# Helical recognition of cilia- and flagella-associated protein 36

Cilia- and flagella-associated protein 36 posed a problem of mixed chemistry. Its largely helical site set acidic and basic side chains among nonpolar ones, so a partner had to cover greasy surface without stranding nearby charges away from water. All structures and binding effects described here were computed, not measured.

The target sequence: MNINLEDTIQVLIQLEKVFTEPEFICDIEELLNSNLTLFDDGEQSIQCHEIYLQFTGKVEKVLEDFVRSQSISEETVFNYCKQLYENDSQALTCFEYILAACDYNDFLEMMLTRKNLLEWRGEQDLS

The starting binder, a 76-residue miniprotein: MSIEEINRILRILDAISEALYEYFDEIREYLEENSDDEDIYYYYYELRRALSRLVRRVEREMYRIARELKKMKKKQ

The predicted pose of the binder on its target:
């Protein structure tokens, strides 16, 4: 099947809409932010991997429903997101969840980055 | 750029993020109050989506800047 550039753009627009649904964002952010303290640079606990699996479950559920509706593969969506995100496209910042769901090390980096900001916030309260 | 300037920028972004979350939560209440009115519900729903885009964009910059701040502090 040949997909032209305009069809690709329309698929990405619809993908962005499902990954910016307010209730999905709230659900994901609550999971991530409630578990930041479990993650450290060193040893990875079983709990960290359990949180990762919960995260991937939420992302995969949305992605599976989307690809079914669009008659394309998840691999195709992932490749689109990766190319655009690596090119620093601000239009697709919401796709960070998709990319983090595919690789535990990317997920861990996301969690440690979020934890670093939480620690910075705590330092502001002490002054 | 100095550590002091990076901290100031990050505090500004944090204040903006806090305000966006406050509106995001307020509009959710309006959605719940208007769940039976399709036109009003759609308007508030799309407004919340717009706010979620802004929050994610602001927080992305906060994460990046906070990471740079941590690197600079390690060099000291």
């Amino acid at each position: 099947m040949n997909i032209n550039l305009e069809d690709t753009i329309q698929v990405l627009i619809q993908l962005e809409k499902v990954f910016t649904e307010p209730e999905f964002i709230c659900d994901i952010e609550e999971l991530l932010n409630s578990n930041l303290t479990l993650f450290d640079d060193g040893e990875q606990s079983i709990q960290c991997h359990e949180i990762y699996l919960q995260f991937t479950g939420k992302v995969e559920k949305v992605l599976e429903d989307f690809v079914r509706s669009q008659s394309i593969s998840e691999e195709t969506v992932f490749n689109y997101c990766k190319q655009l995100y690596e090119n620093d496209s601000q239009a697709l910042t919401c796709f960070e969840y998709i990319l983090a769901a595919c690789d535990y090390n990317d997920f861990l980096e996301m969690m440690l980055t979020r934890k670093n900001l939480l620690e910075w916030r705590g330092e502001q309260d002490l002054s | 750029m100095s550590i002091e300037e990076i901290n100031r920028i990050l505090r500004i972004l944090d204040a903006i993020s806090e305000a966006l979350y406050e509106y995001f939560d307020e509009i959710r209440e309006y959605l719940e109050e208007n769940s039976d009115d399709e036109d009003i519900y759609y308007y508030y729903y799309e407004l919340r989506r717009a706010l979620s885009r802004l929050v994610r964009r602001v927080e992305r910059e906060m994460y990046r800047i906070a990471r740079e701040l941590k690197k600079m502090k390690k060099k000291q």

The binder's first helix lay against target W120, while its second ran from target P22, past the acidic E29 and E96, to L117 and E123. Each mutant was built on the working design, the best so far, and compared with it. Mutations always refer to the binder.

## The middle of the second helix

For the binder carrying S52I+R56H+K70M, predicted association with the target was strongly disfavored relative to the starting design. Binder S52 had hydrogen-bonded to the backbone of target T20, whereas isoleucine lay against T20 and I25. Binder R56 had formed salt bridges with target E29 and E96; histidine, shorter and mostly neutral, met T93 instead. M70 leaned on target N116, and binder R48 lost its salt bridge to target E23. The lost ion pairs offered a plausible explanation, although no single mutation could be blamed.

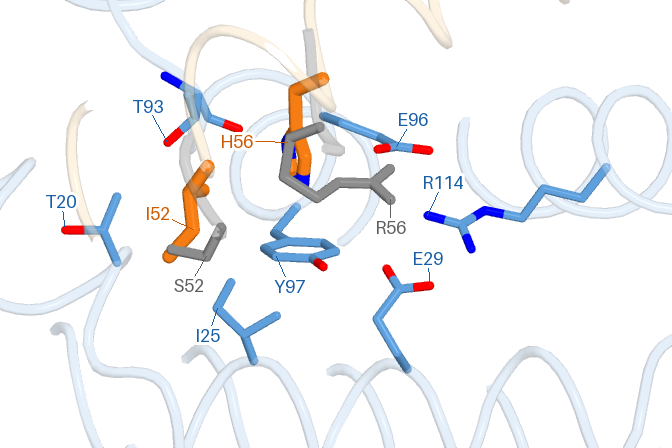
R56H and S52I near target T20, I25, E29, T93 and E96, with old side chains gray, new ones orange and target residues blue. Here and below, any dashes link polar atoms that lie close in one sampled model; a bond that most other predictions lack is treated as absent in the text.

With R53I, the binder was predicted to bind more tightly, and this mutant became the working design. The arginine, on the second helix, had paired with target E16 and rested against T20. Isoleucine surrendered the salt bridge but kept the T20 contact, while binder E59 gained a salt bridge to target R121. A compact hydrocarbon may have covered the threonine's methyl group at less cost than a flexible, strongly hydrated arginine.

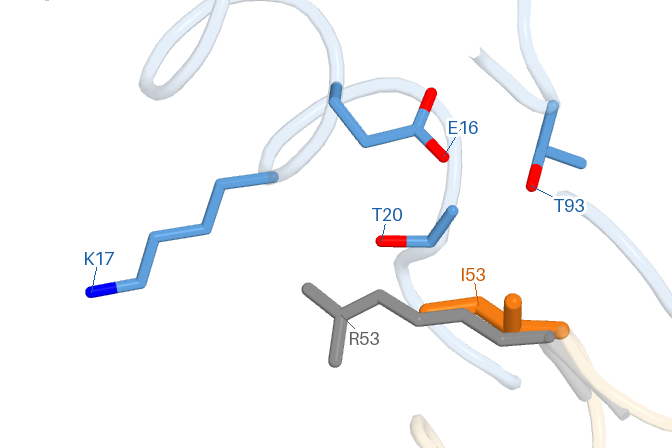
R53I beside target E16, K17, T20 and T93.

The R56V+M62L+Y63V mutant was set against the working design, and its predicted binding was far inferior. It could not be placed reliably on the target, so its contacts were unknown. Previously, binder R56 had bridged the acidic pair, M62 had touched target L117, and Y63 had covered target T113, R114 and L117. Removing a charge and an aromatic ring together probably took too much from the middle of the interface.

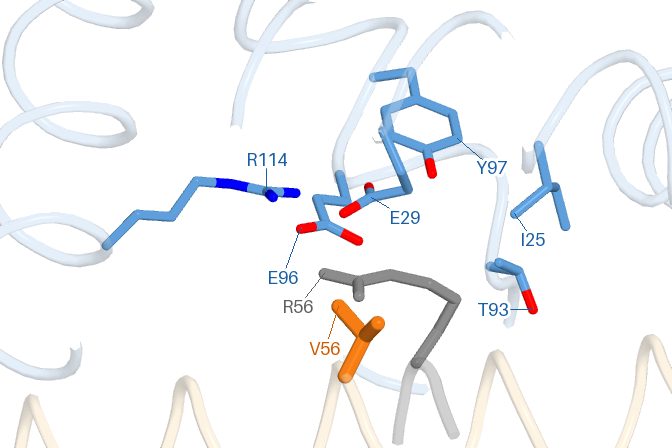
R56V, with the mutant laid onto the earlier design's pose, near target E29, T93, E96 and R114.

Following I6L+R56H+A66V, the modelled complex showed impaired binding. Position 6, on the first helix, made no lasting contact with either side chain. H56 touched target T93 but bridged neither glutamate, although binder R60 picked up E96. V66 lay against target N116 and L117 without the backbone hydrogen bond that alanine had made to N116. The binder's salt bridges from E59 and K73 also disappeared, suggesting that the helix had settled differently.

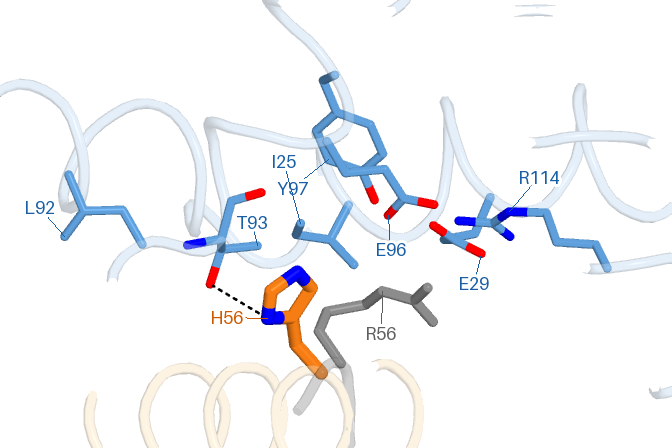
R56H among target E29, T93, E96 and R114.

## The polar flanks of the second helix

When Y45N+R57Y+R67H was introduced into the working design, predicted binding held steady, and the mutations were not retained. N45 still met target P22 but lacked the tyrosine's hydrogen bond to E21. Y57 gave up the arginine's bond to the backbone of target Q90, and H67 merely grazed N116 where arginine had bonded to T113. Binder R60 meanwhile engaged target Q90 and E96. Either the lost bonds were worth little, as is common where water competes, or R60 compensated.

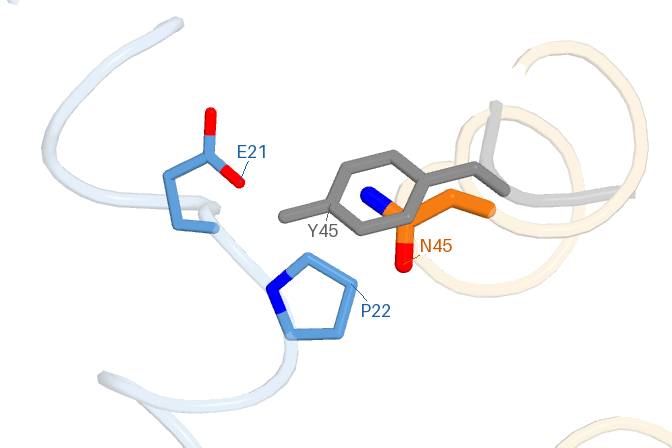
Y45N beside target E21 and P22.

For the binder carrying Y23A+I40V+R60K, computed association was disfavored relative to the working design. Positions 23 and 40, on the first and second helices, had no persistent target contact before or after. K60 stayed against target E96 and added a hydrogen bond to Q90, while binder F24 lost touch with target P22. These contacts did not clearly explain the decline; the smaller side chains may have weakened the binder's own packing.

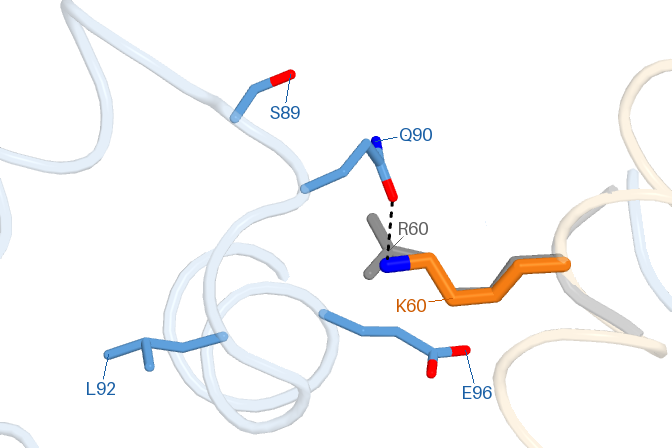
R60K near target S89, Q90, L92 and E96.

## The tryptophan and the acidic patch

With N7L+L10F+K73Q, the binder was expected to bind far less tightly, and no dependable arrangement of the complex emerged. In the working design, N7 had hydrogen-bonded to target W120, L10 had rested against that same tryptophan, and K73 had paired with target E123. The mutant thus removed a polar partner, enlarged a nonpolar one and neutralized a charge, and their effects could not be separated here.

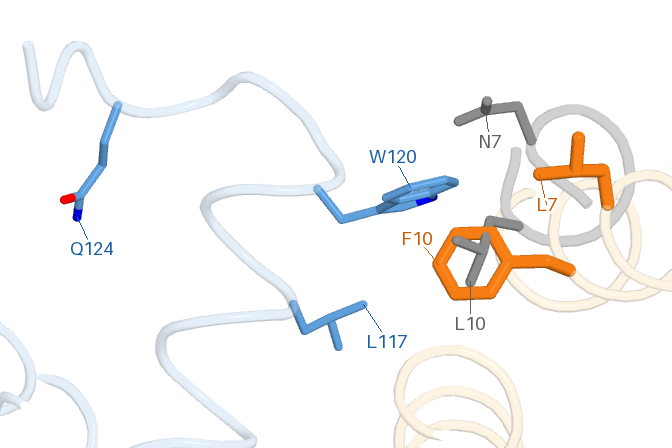
L10F and N7L near target L117, W120 and Q124.

The R56Y+K70D+K73N mutant proved far inferior to the working design in predicted binding. Y56 lay against target T93, E96 and Y97 and hydrogen-bonded to E96, but could not supply the arginine's salt bridges. D70 contacted target N116, and N73 no longer held E123. All three mutations removed positive charge, which probably suited this glutamate-rich site poorly.

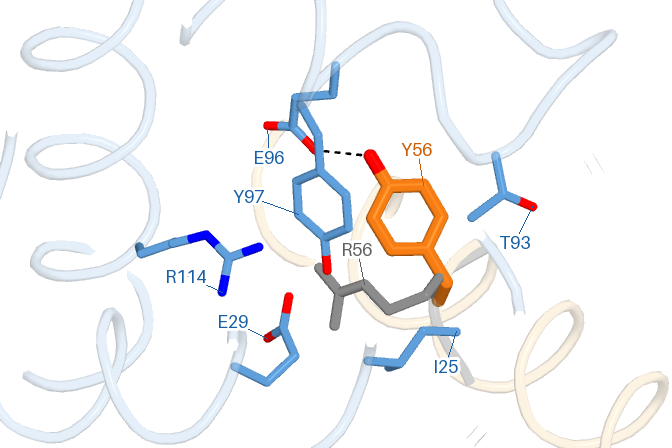
R56Y among target E29, T93, E96 and Y97.

Following R56H alone, the complex showed impaired binding in the prediction. Histidine touched target T93 and hydrogen-bonded to E96, but the salt bridges to E29 and E96 were gone. This mutant isolated the value of binder R56. Its long side chain and spread-out positive charge could serve both carboxylates, apparently outweighing any repulsion from nearby target R114.

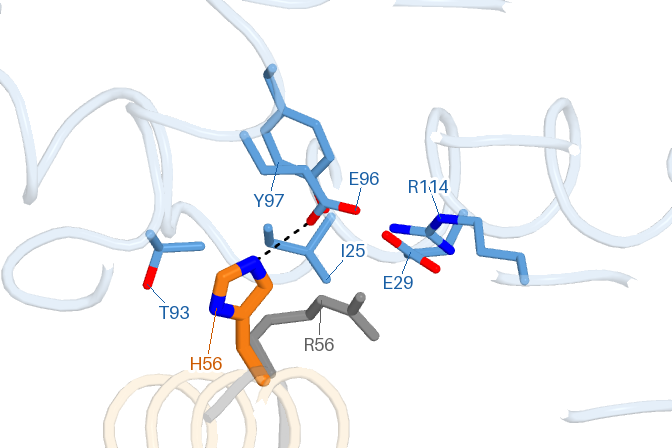
R56H near target E29, T93, E96 and R114.

## The rim at E123 and Q90

When K73R was introduced, computed binding was essentially unchanged, and the working design kept its lysine. Near the end of the second helix, either side chain formed the salt bridge with target E123. The two cations seemed interchangeable here.

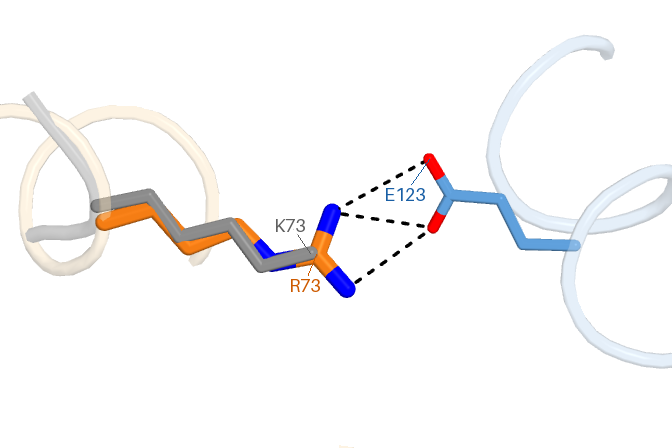
K73R opposite target E123.

For the binder carrying R57T, predicted association was on par with the working design, which stayed as it was. Threonine lost the arginine's hydrogen bond to the backbone of target Q90 and found no lasting replacement. Binder R60, however, bonded to the backbone of target A91 and paired with E96. As in the mutant containing R57Y, a neighboring arginine may have made up the difference.

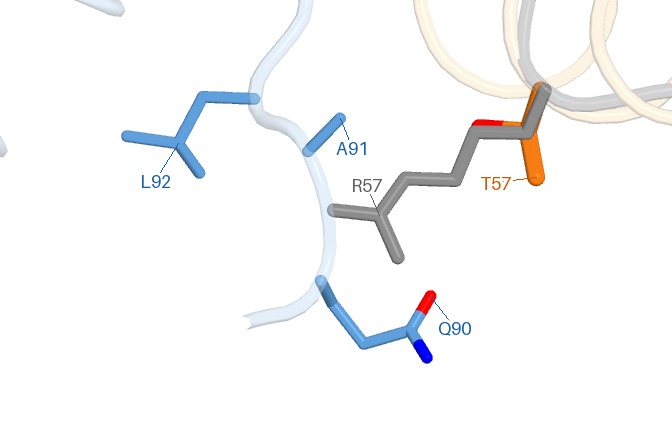
R57T near target Q90, A91 and L92.

## Around W120 and L117

With N7Y, the modelled binder held the target far less tightly. Asparagine had hydrogen-bonded to target W120, whereas tyrosine simply lay against it. On the other helix, binder A66 lost its backbone bond to target N116, and K73 lost its pairing with E123. The bulky ring may have displaced this whole end of the binder, at a cost that aromatic contact could not repay.

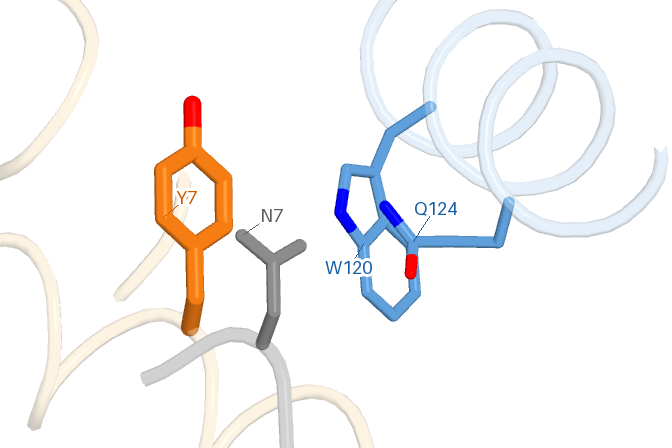
N7Y beside target W120 and Q124.

The L10F mutant was compared with the working design, and its expected binding was far inferior. Leucine had nestled against target W120, but with phenylalanine no credible bound position was found. The larger, rigid ring presumably did not fit the space beside the tryptophan. This mutation was therefore enough on its own to account for the result with N7L+L10F+K73Q, though it did not show the other two to be harmless.

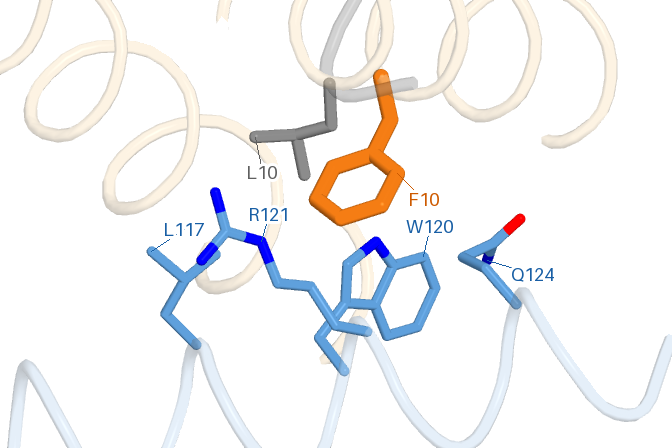
L10F among target L117, W120, R121 and Q124.

Following D14K+Y63F+A66M, the complex showed severely impaired predicted binding. Binder D14 had touched target W120 and paired with R121; lysine kept the contact but set a positive charge against that arginine. Binder E59 also lost its salt bridge to R121. F63 preserved the tyrosine's contacts with target T113, R114 and L117, while M66 spread over T113, N116 and L117 without alanine's backbone hydrogen bond. Charge reversal and crowding were both plausible causes.

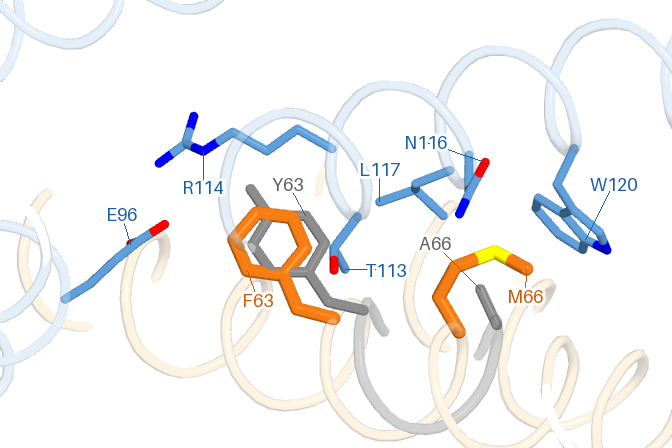
Y63F and A66M near target T113, R114, N116 and L117.

## Across the site from I25 to W120

When Y21Q+S52I+K73R was introduced, predicted binding improved, and this mutant became the working design. Position 21, on the first helix, had no lasting target contact with either residue, and R73 kept the salt bridge to target E123. S52 had by now only skimmed target P22 and I25, whereas isoleucine settled against I25. An unfavorable approach of binder E59 to target E29 also disappeared. Since K73R alone had been neutral, the new nonpolar contact was an attractive explanation, but Y21Q could have contributed. S52I had fared differently in the first mutant, where R56 and K70 were also replaced.

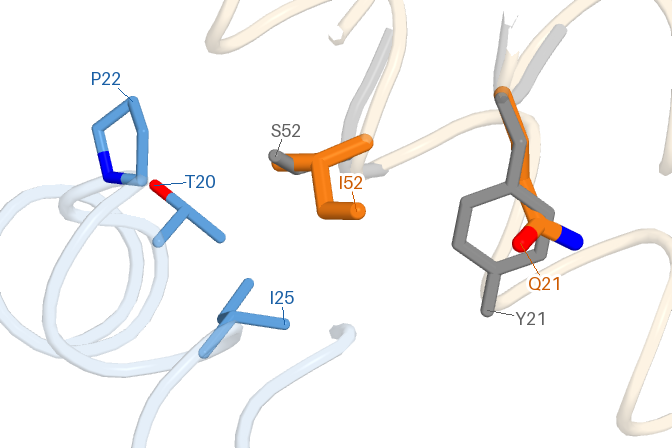
S52I and Y21Q, with target T20, P22 and I25.

For the binder carrying Y45H+R56H+K70M, modelled association was strongly disfavored relative to the new working design. H45 reproduced the tyrosine's contacts with target E21 and P22, and M70 touched target N116 as lysine had. H56 bonded to target E96 but lost the salt bridges and the arginine's contact with I25. The penalty was larger than R56H alone had incurred earlier, as it had been in the other mutant combining R56H with K70M. That hinted at a role for binder K70 which its contacts did not explain.

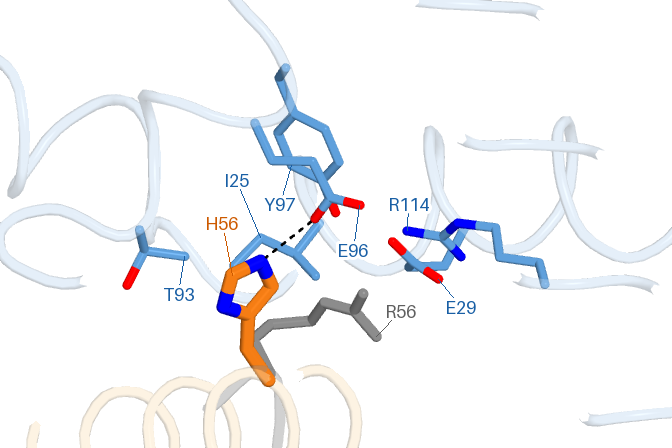
R56H near target I25, E29, T93 and E96.

With L10G, the binder was predicted to bind far less tightly, and its position on the target became uncertain. Glycine removed the side chain that had lain against target W120, and it also tends to destabilize helices. Together with L10F, this suggested that the position needed nonpolar bulk of about leucine's size.

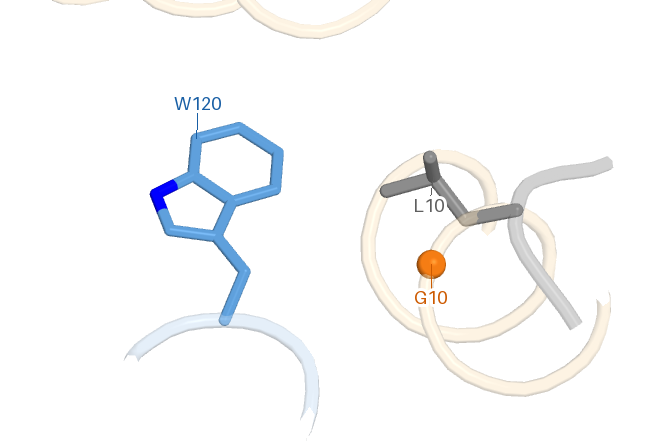
L10G beside target W120.

The D14G+R48W+L69I mutant was far inferior to the working design in computed binding, and it yielded no trustworthy model of the complex. Binder D14 had paired with target R121, R48 had lain against target P22 while pairing with E23, and L69 had only brushed target W120. Removing salt bridges at opposite ends of the interface could have been responsible, as could placing glycine in the first helix.

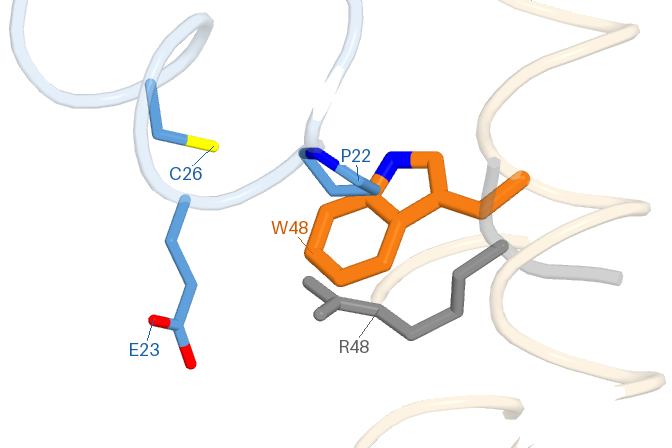
R48W near target P22, E23 and C26.

## The assembled interface

The best design overall carried Y21Q+S52I+R53I+K73R. It was predicted to bind better than the starting design, and its interface was modelled with confidence.

Its sequence: MSIEEINRILRILDAISEALQEYFDEIREYLEENSDDEDIYYYYYELRRALIILVRRVEREMYRIARELKKMRKKQ

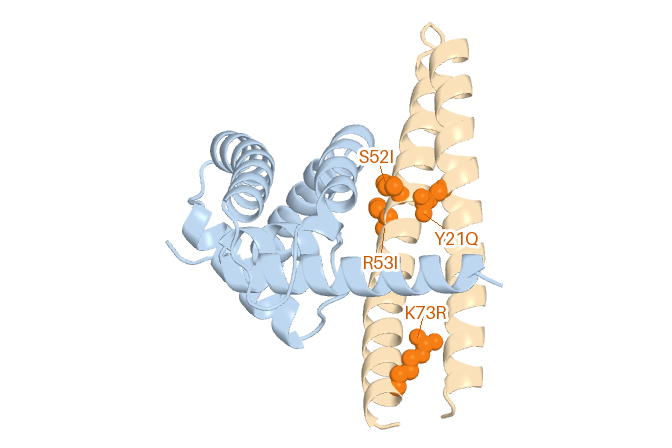
The whole final complex, with the target pale blue, the binder pale orange and side chains that differ from the start as orange spheres.

The predictions favored a close fit around target W120, with leucine at binder position 10 and a small hydrogen-bonding asparagine at 7. They also favored arginine at 56, reaching target E29 and E96, and isoleucine at 53, covering target T20. With support only from combined mutations, they favored isoleucine at 52 against target I25, aspartate at 14 opposite R121, arginine at 48 opposite E23, and M62, an aromatic residue at 63 and a small A66 around target L117. Binder position 73 accepted either lysine or arginine, and position 57 tolerated loss of its charge. The changes to avoid were aromatic rings at 7 or 10, glycine at 10, and loss of the arginine at 56, for which a neutral hydrogen bond was no substitute in any mutant examined.